Side-chain variants of a nanobody against a bacterial translational repressor

The target was a bacterial cytotoxic translational repressor from a toxin-antitoxin stability system, or possibly one domain of it. Its site combined a strand with helices in which leucines lay among lysines and an arginine.

Target sequence: MNYEIVLKKKVLKNLRKLPLWVQKKVALLLKDLKEKGPEQPKWQNYSKLSQTKYHCHLGTSWVACWHHQQNRLTIEVYYVGSREKAPY

Starting nanobody sequence: EVQLLESGGGEVQPGGSLRLSCAASGFTYSTIFSSWYRQAPGKQREWVSTINRDGFTDYAESVKGRFTISRDNAKNTLYLQMSSLRAEDTAVYYCARLVYDRKGSGYLVKTVWGQGTLVTVKP

A model of the two together, with the target as the first chain:
Amino acid sequence: MNYEIVLKKKVLKNLRKLPLWVQKKVALLLKDLKEKGPEQPKWQNYSKLSQTKYHCHLGTSWVACWHHQQNRLTIEVYYVGSREKAPY
Amino acid sequence: EVQLLESGGGEVQPGGSLRLSCAASGFTYSTIFSSWYRQAPGKQREWVSTINRDGFTDYAESVKGRFTISRDNAKNTLYLQMSSLRAEDTAVYYCARLVYDRKGSGYLVKTVWGQGTLVTVKP
Repeated sequence: MNYEIVLKKKVLKNLRKLPLWVQKKVALLLKDLKEKGPEQPKWQNYSKLSQTKYHCHLGTSWVACWHHQQNRLTIEVYYVGSREKAPY
Repeated sequence: EVQLLESGGGEVQPGGSLRLSCAASGFTYSTIFSSWYRQAPGKQREWVSTINRDGFTDYAESVKGRFTISRDNAKNTLYLQMSSLRAEDTAVYYCARLVYDRKGSGYLVKTVWGQGTLVTVKP
């Protein structure tokens, strides 16, 4: 089942300022989210932050966070950025 | 709607060169970056190279120094110049674009893929 992936406006703007290799990892994560859903155990340091919020690492200093409500086919990426500023 | 079409594949001897092209058509205002991937028979698709909106490039370690990604914005075309080709470079090569479009207060994001072009490096 394919999910629909949505980014908040702030995330999209920030994404374009990140190192290219991080942007590439984000693209691979979005593909995996679309194809496999919100649980991504093969991604570095993956964990659930709550019943509906998830994160993983994109290397040592970078993280992504996404939101998914059960029974929905939309996944919202609400943070991509430095680990220091992550909203968890 | 964006469509991608690769061309330029073919058979080549080891040490040879090829230039792949990927023409985009349709209405694309909002590309985040463009990439080349490849998939050898029986293997997972692997990343080869990316160029972002600002022209910064990056390459997989296995192709650094041999492959060059570039683009022509006026022709809406992505290129991959491949040199010093080896048998392990044999694969179907795909171009891809990470794009976005408005959805509500946010942006729907998707990757658009081409159909692929075959590169065969003969022993």

All structures and binding outcomes were computational estimates, and none was measured. Residues were numbered sequentially along each chain, not by an antibody scheme. Each trial modified the current lead, initially the starting nanobody, and was judged against it.

In trial 1, swapping CDR3 tyrosine 107 to arginine was predicted to be strongly deleterious. The tyrosine had rested against target Lys9 and Leu12 and shared a backbone hydrogen bond with target Leu7. The variant could not be placed reliably, but arginine plausibly sacrificed ring packing while bringing a positive charge near Lys9.

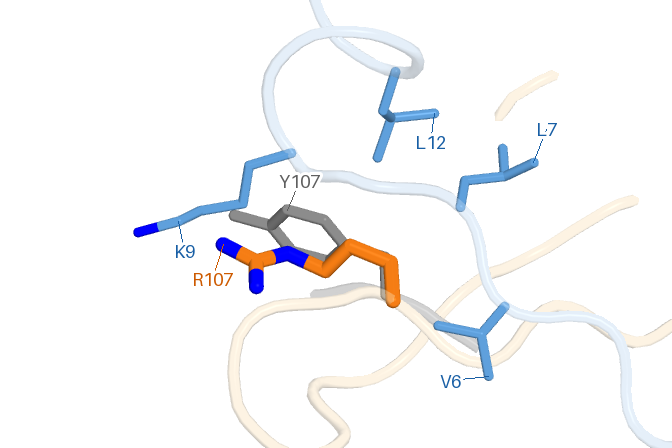
Tyrosine 107 to arginine near target Val6, Leu7, Lys9 and Leu12, with the old side chain gray, the new one orange and target residues blue. The close-ups each come from a single predicted structure, whose polar contacts are dashed; a bond that most other predictions lack is treated as absent in the text.

Trial 2 changed CDR3 tyrosine 100 to tryptophan, with a deleterious predicted effect. Tyr100 had touched target Leu12 and hydrogen-bonded to target Arg16. No dependable model emerged, so a poorer fit of the larger ring remained an inference.

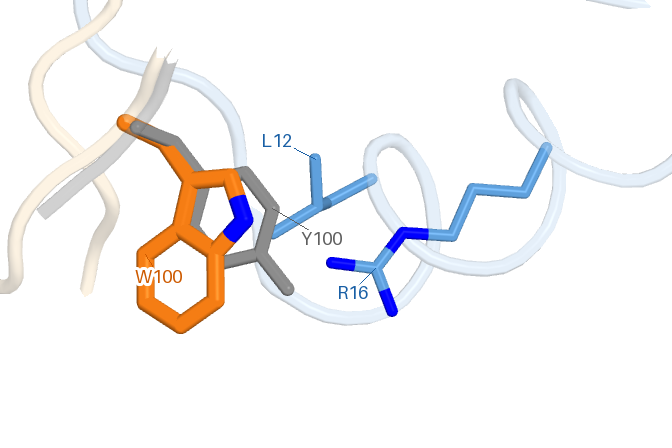
Tyrosine 100 to tryptophan beside target Leu12 and Arg16.

Trial 3 combined threonine 50 to tyrosine with asparagine 52 to aspartate in CDR2, and was predicted to be deleterious. Both original residues had lain against target Leu20, and their replacements' contacts were uncertain. Either extra bulk or a charge beside this leucine could have been responsible.

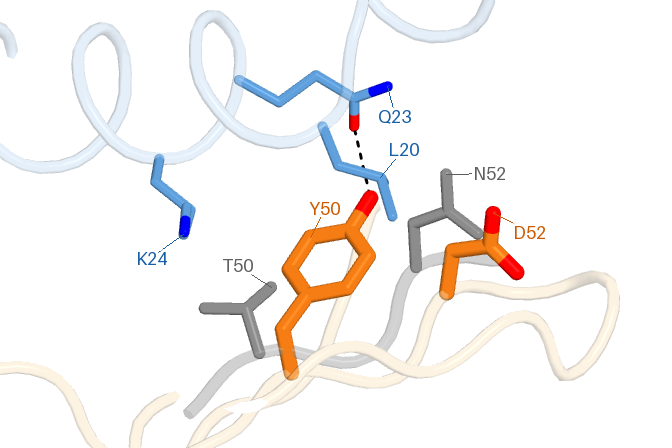
Threonine 50 to tyrosine and asparagine 52 to aspartate near target Leu20, Gln23 and Lys24.

In trial 4, arginine 53 to glutamate in CDR2 and lysine 103 to arginine in CDR3 were together predicted to be beneficial. Arg53 had held a like charge against target Arg16, whereas Glu53 formed a salt bridge with it. Arg103 kept the lysine's salt bridge to target Glu4 but not its packing. The charge reversal seemed the likelier cause, although neither swap was tested alone. Both were carried forward.

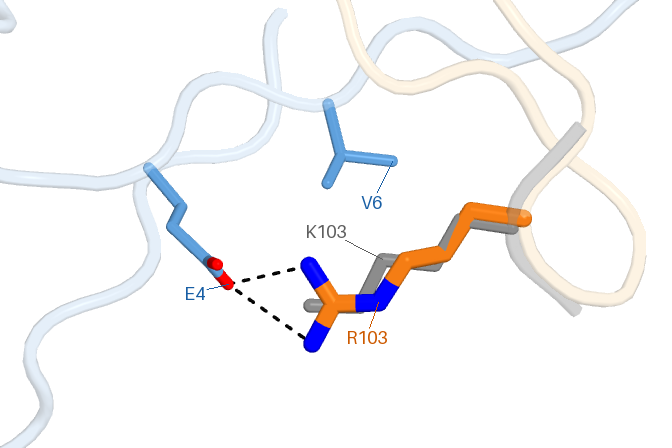
Lysine 103 to arginine beside target Glu4 and Val6.

Trial 5 paired threonine 50 to tyrosine with CDR3 valine 109 to phenylalanine, and the prediction was strongly deleterious. Thr50 had touched target Leu20, while Val109 had nestled against target Leu7 and Leu30, its backbone bonded to that of target Ile5. The variant had no reliable placement. Crowding at position 109 was plausible, but Tyr50 had also featured in an earlier unfavorable pair.

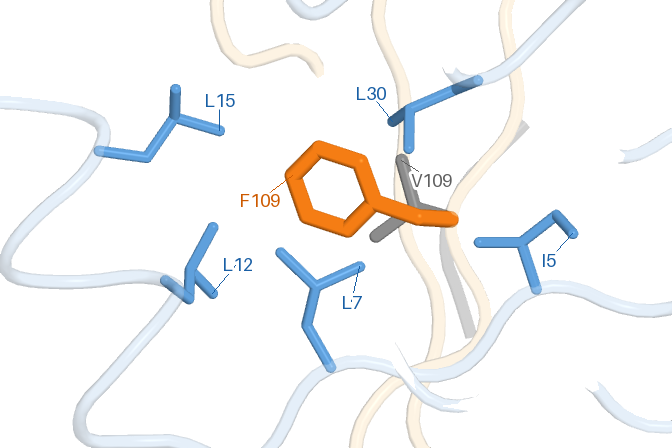
Valine 109 to phenylalanine among target Ile5, Leu7, Leu12, Leu15 and Leu30.

For trial 6, glutamate 53 to threonine and aspartate 54 to tryptophan in CDR2 were predicted to be deleterious. Trp54 lay against target Arg16, where the aspartate had made no lasting contact, but Thr53 lost the salt bridge. Packing also grew elsewhere, at target Ile5, Leu15 and Leu30. These gains apparently did not offset removing two acidic groups near the arginine.

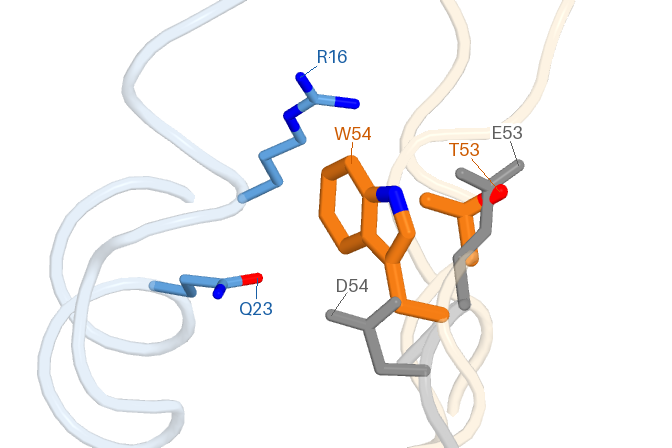
Glutamate 53 to threonine and aspartate 54 to tryptophan near target Arg16 and Gln23.

Trial 7 changed arginine 103 to asparagine, a swap predicted to be deleterious. The salt bridge to target Glu4 gave way to a glancing contact with target Val6, suggesting that length and positive charge were useful here.

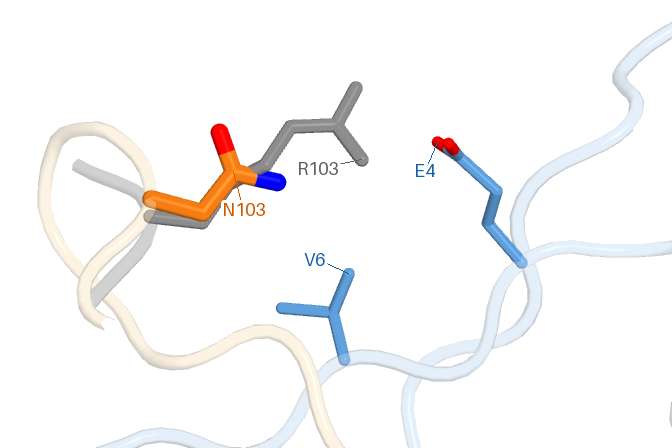
Arginine 103 to asparagine beside target Glu4 and Val6.

In trial 8, CDR1 isoleucine 32 to leucine and CDR3 leucine 108 to proline had a deleterious predicted effect. Leu32 kept contact with target Leu12 and added Leu15, while position 108 shifted from target Glu4 to Val6. Elsewhere, the binder gained packing on target Ile5 and Leu30 but lost a contact with Leu20, a salt bridge to Lys24 and a hydrogen bond to Arg16. Proline may have strained the segment that paired with the target strand, though its effect was not isolated.

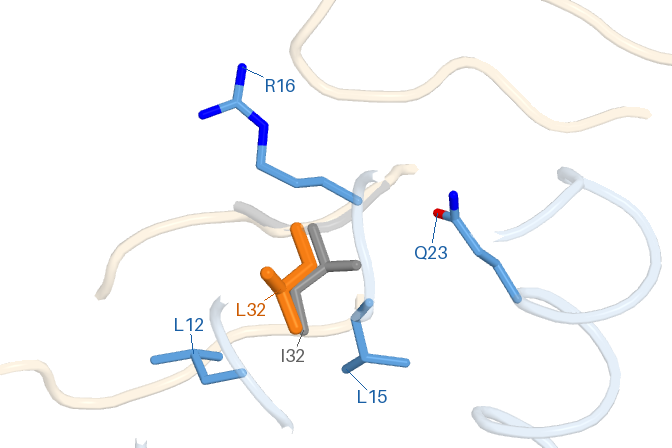
Isoleucine 32 to leucine near target Leu12, Leu15, Arg16 and Gln23.

Trial 9 swapped CDR1 phenylalanine 33 to alanine and was predicted to be strongly beneficial. The ring had pressed against target Gln23, Lys24 and Ala27, whereas alanine only grazed Gln23. Binder Ile32 now reached target Leu15 and Arg16, and framework Tyr37 hydrogen-bonded to the backbone of target Lys24. Binder Asp58 lost its salt bridge to Lys24, and binder Tyr100 its hydrogen bond to Arg16. The ring had probably kept its neighbors from settling against the helices. This variant became the current lead.

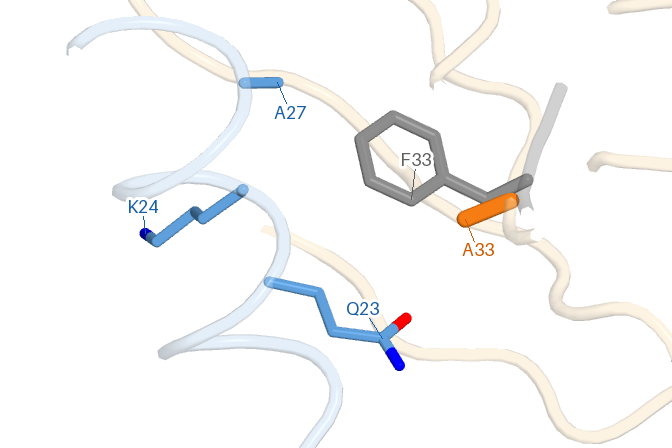
Phenylalanine 33 to alanine beside target Gln23, Lys24 and Ala27.

Trial 10 combined alanine 33 to phenylalanine with leucine 108 to threonine, and the pair was predicted to be strongly deleterious. Thr108 kept the contact with target Glu4 and added hydrogen bonds to it and to the target Ile5 backbone. Phe33 regained its former contacts, as did binder Tyr100 with target Arg16, but binder Thr111 lost its packing on target Ala27. Given trial 9, the restored ring probably outweighed the extra bonds.

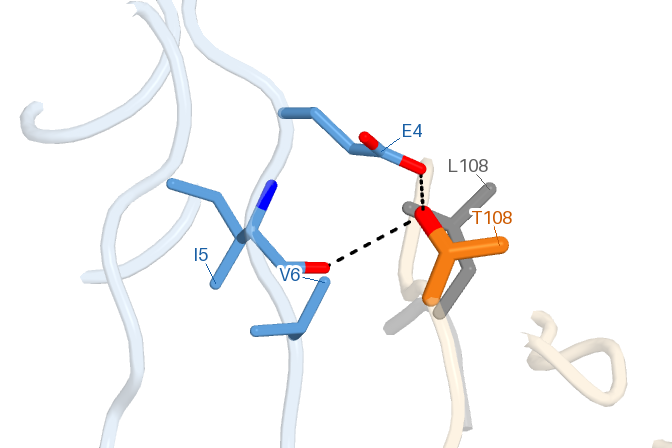
Leucine 108 to threonine beside target Glu4, Ile5 and Val6.

In trial 11, tyrosine 100 to tryptophan and tyrosine 107 to tryptophan gave a strongly deleterious prediction. Trp100 still touched target Leu12. Trp107 retained the tyrosine's contacts and added packing on target Leu7 and Lys8, so the contacts did not explain the decline.

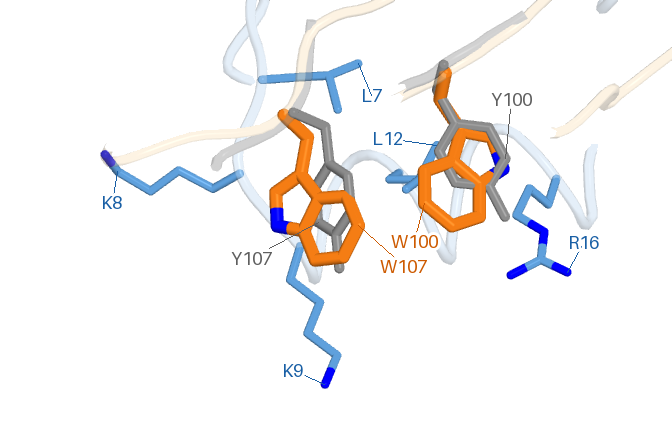
Tyrosines 100 and 107 to tryptophan near target Leu7, Lys8, Lys9, Leu12 and Arg16.

Trial 12, isoleucine 32 to arginine with alanine 33 to proline, was predicted to be strongly deleterious. Ile32 had leaned on target Leu15 and Arg16, and Ala33 had brushed target Gln23. Without a trustworthy model, repulsion from Arg16 and distortion of CDR1 by proline both remained possible.

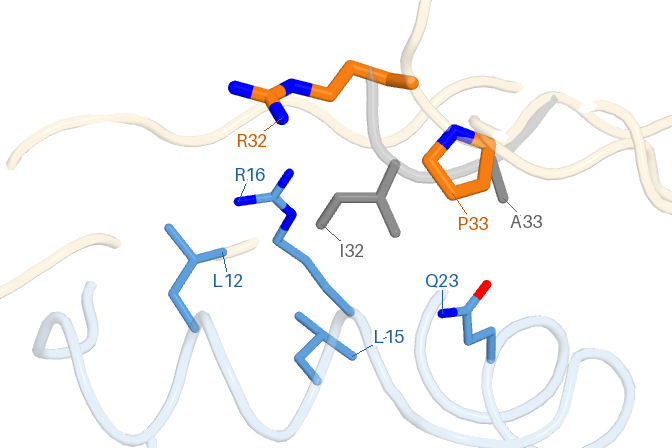
Isoleucine 32 to arginine and alanine 33 to proline, overlaid on the earlier design's pose, near target Leu12, Leu15, Arg16 and Gln23.

Trial 13 joined isoleucine 32 to tryptophan with tyrosine 107 to phenylalanine, and the predicted effect was strongly deleterious. The original residues had covered target Leu15 and Arg16, and Lys9 and Leu12, respectively. The new arrangement was uncertain, and the added bulk at position 32 could not be separated from the missing hydroxyl at 107.

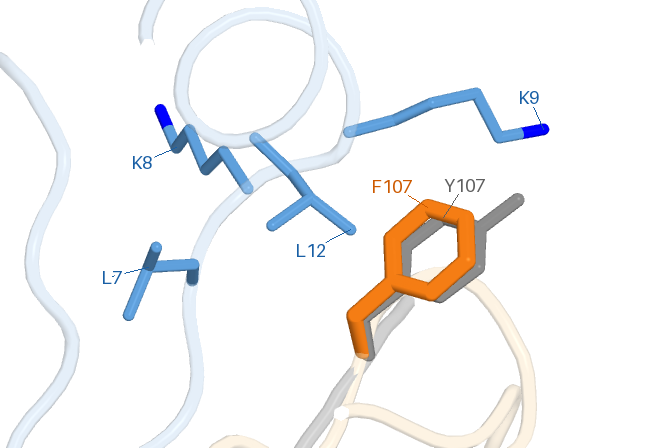
Tyrosine 107 to phenylalanine beside target Leu7, Lys8, Lys9 and Leu12.

In trial 14, the CDR3 swaps glycine 106 to arginine and valine 109 to isoleucine were predicted to be beneficial. Glycine had only skimmed target Leu7 and Lys8, whereas Arg106 lay along target Val6 and Lys8 and formed a salt bridge with target Glu76. Ile109 kept the valine's backbone bond and its packing on target Ile5, Leu7 and Leu30, perhaps filling the space more fully. Both swaps entered the current lead, their separate contributions unknown.

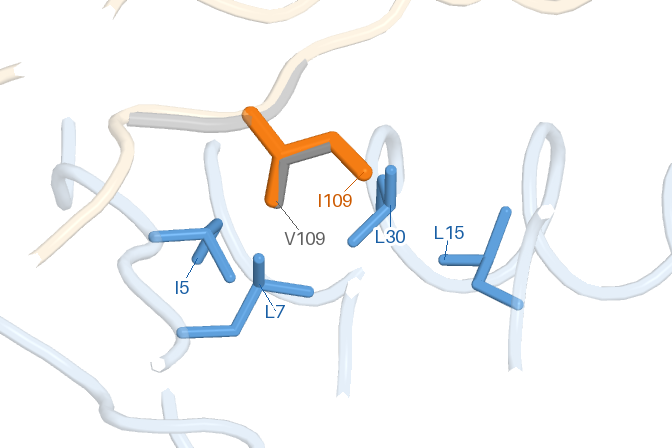
Valine 109 to isoleucine among target Ile5, Leu7, Leu15 and Leu30.

Trial 15 changed arginine 106 to tyrosine and was predicted to be neutral. Tyrosine gave up the contacts with target Val6, Lys8 and Glu76 and scarcely reached target Leu7. The salt bridge therefore seemed dispensable, hinting that Ile109 had mattered in the previous gain. The current lead kept Arg106.

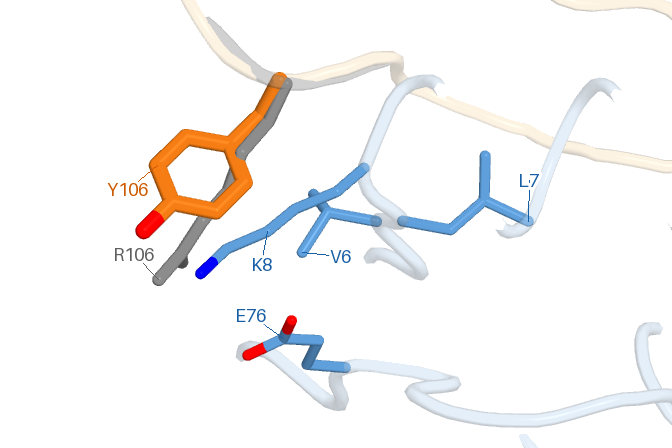
Arginine 106 to tyrosine near target Val6, Leu7, Lys8 and Glu76.

In trial 16, arginine 106 to tryptophan and tyrosine 107 to aspartate were predicted to be strongly deleterious. No reliable complex was obtained. Because position 106 had tolerated an aromatic residue, the likelier cause was replacing the ring against target Lys9 and Leu12 with a short, charged side chain.

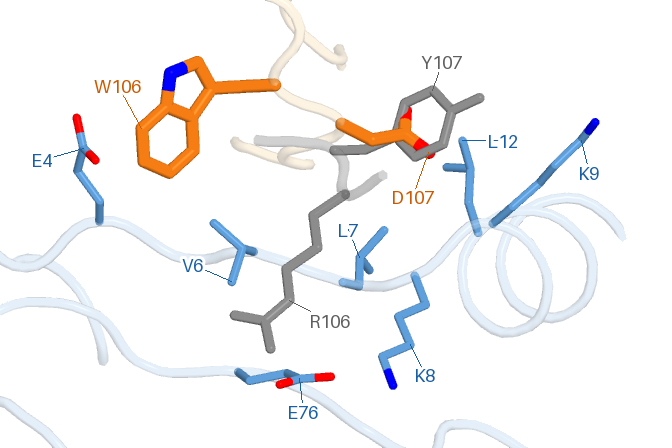
Arginine 106 to tryptophan and tyrosine 107 to aspartate, overlaid on the earlier design's pose, near target Val6, Lys8, Lys9, Leu12 and Glu76.

The best design overall came from trial 14 and carried Ala33, Glu53, Arg103, Arg106 and Ile109. Its interface was modelled with confidence, and its swaps together were predicted to be strongly beneficial relative to the start.

Final nanobody sequence: EVQLLESGGGEVQPGGSLRLSCAASGFTYSTIASSWYRQAPGKQREWVSTINEDGFTDYAESVKGRFTISRDNAKNTLYLQMSSLRAEDTAVYYCARLVYDRRGSRYLIKTVWGQGTLVTVKP

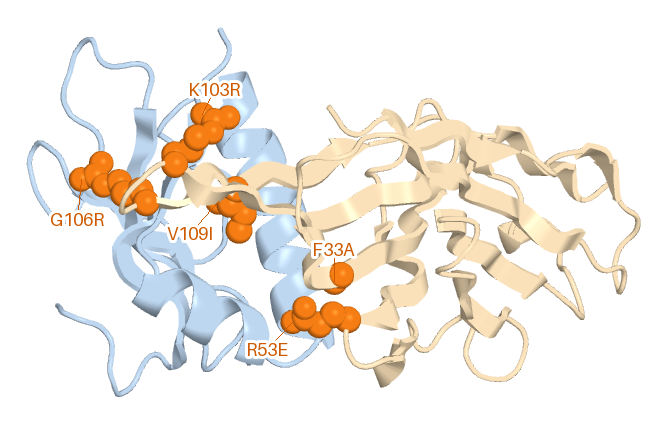
The whole final complex, with the target pale blue, the binder pale orange and side chains that differ from the start as orange spheres.

The predictions favored a binder whose CDR3 backbone paired with target Leu7 and Ile5 through positions 107 and 109. Tyrosines at 100 and 107 and branched aliphatic residues at 32 and 109 covered the nearby target leucines. CDR2 met target Leu20, while framework Tyr37, Trp47 and Trp113, which were never varied, contacted the helix bearing target Lys24, Leu28 and Lys31. The clearest preference was for a small side chain at binder position 33. An acid at 53, facing target Arg16, also appeared favorable. Arginine was preferred to asparagine at 103, although its salt bridge was not evident in the final model, and 106 accepted arginine or tyrosine.

The predictions disfavored phenylalanine at 33, tryptophan at 100 and every variant that replaced Tyr107. On the weaker evidence of paired swaps, they also argued against large rings at 32, 50 or 109, positive charge facing target Arg16, and proline at 33 or 108. Additional contacts alone did not reliably improve predicted binding.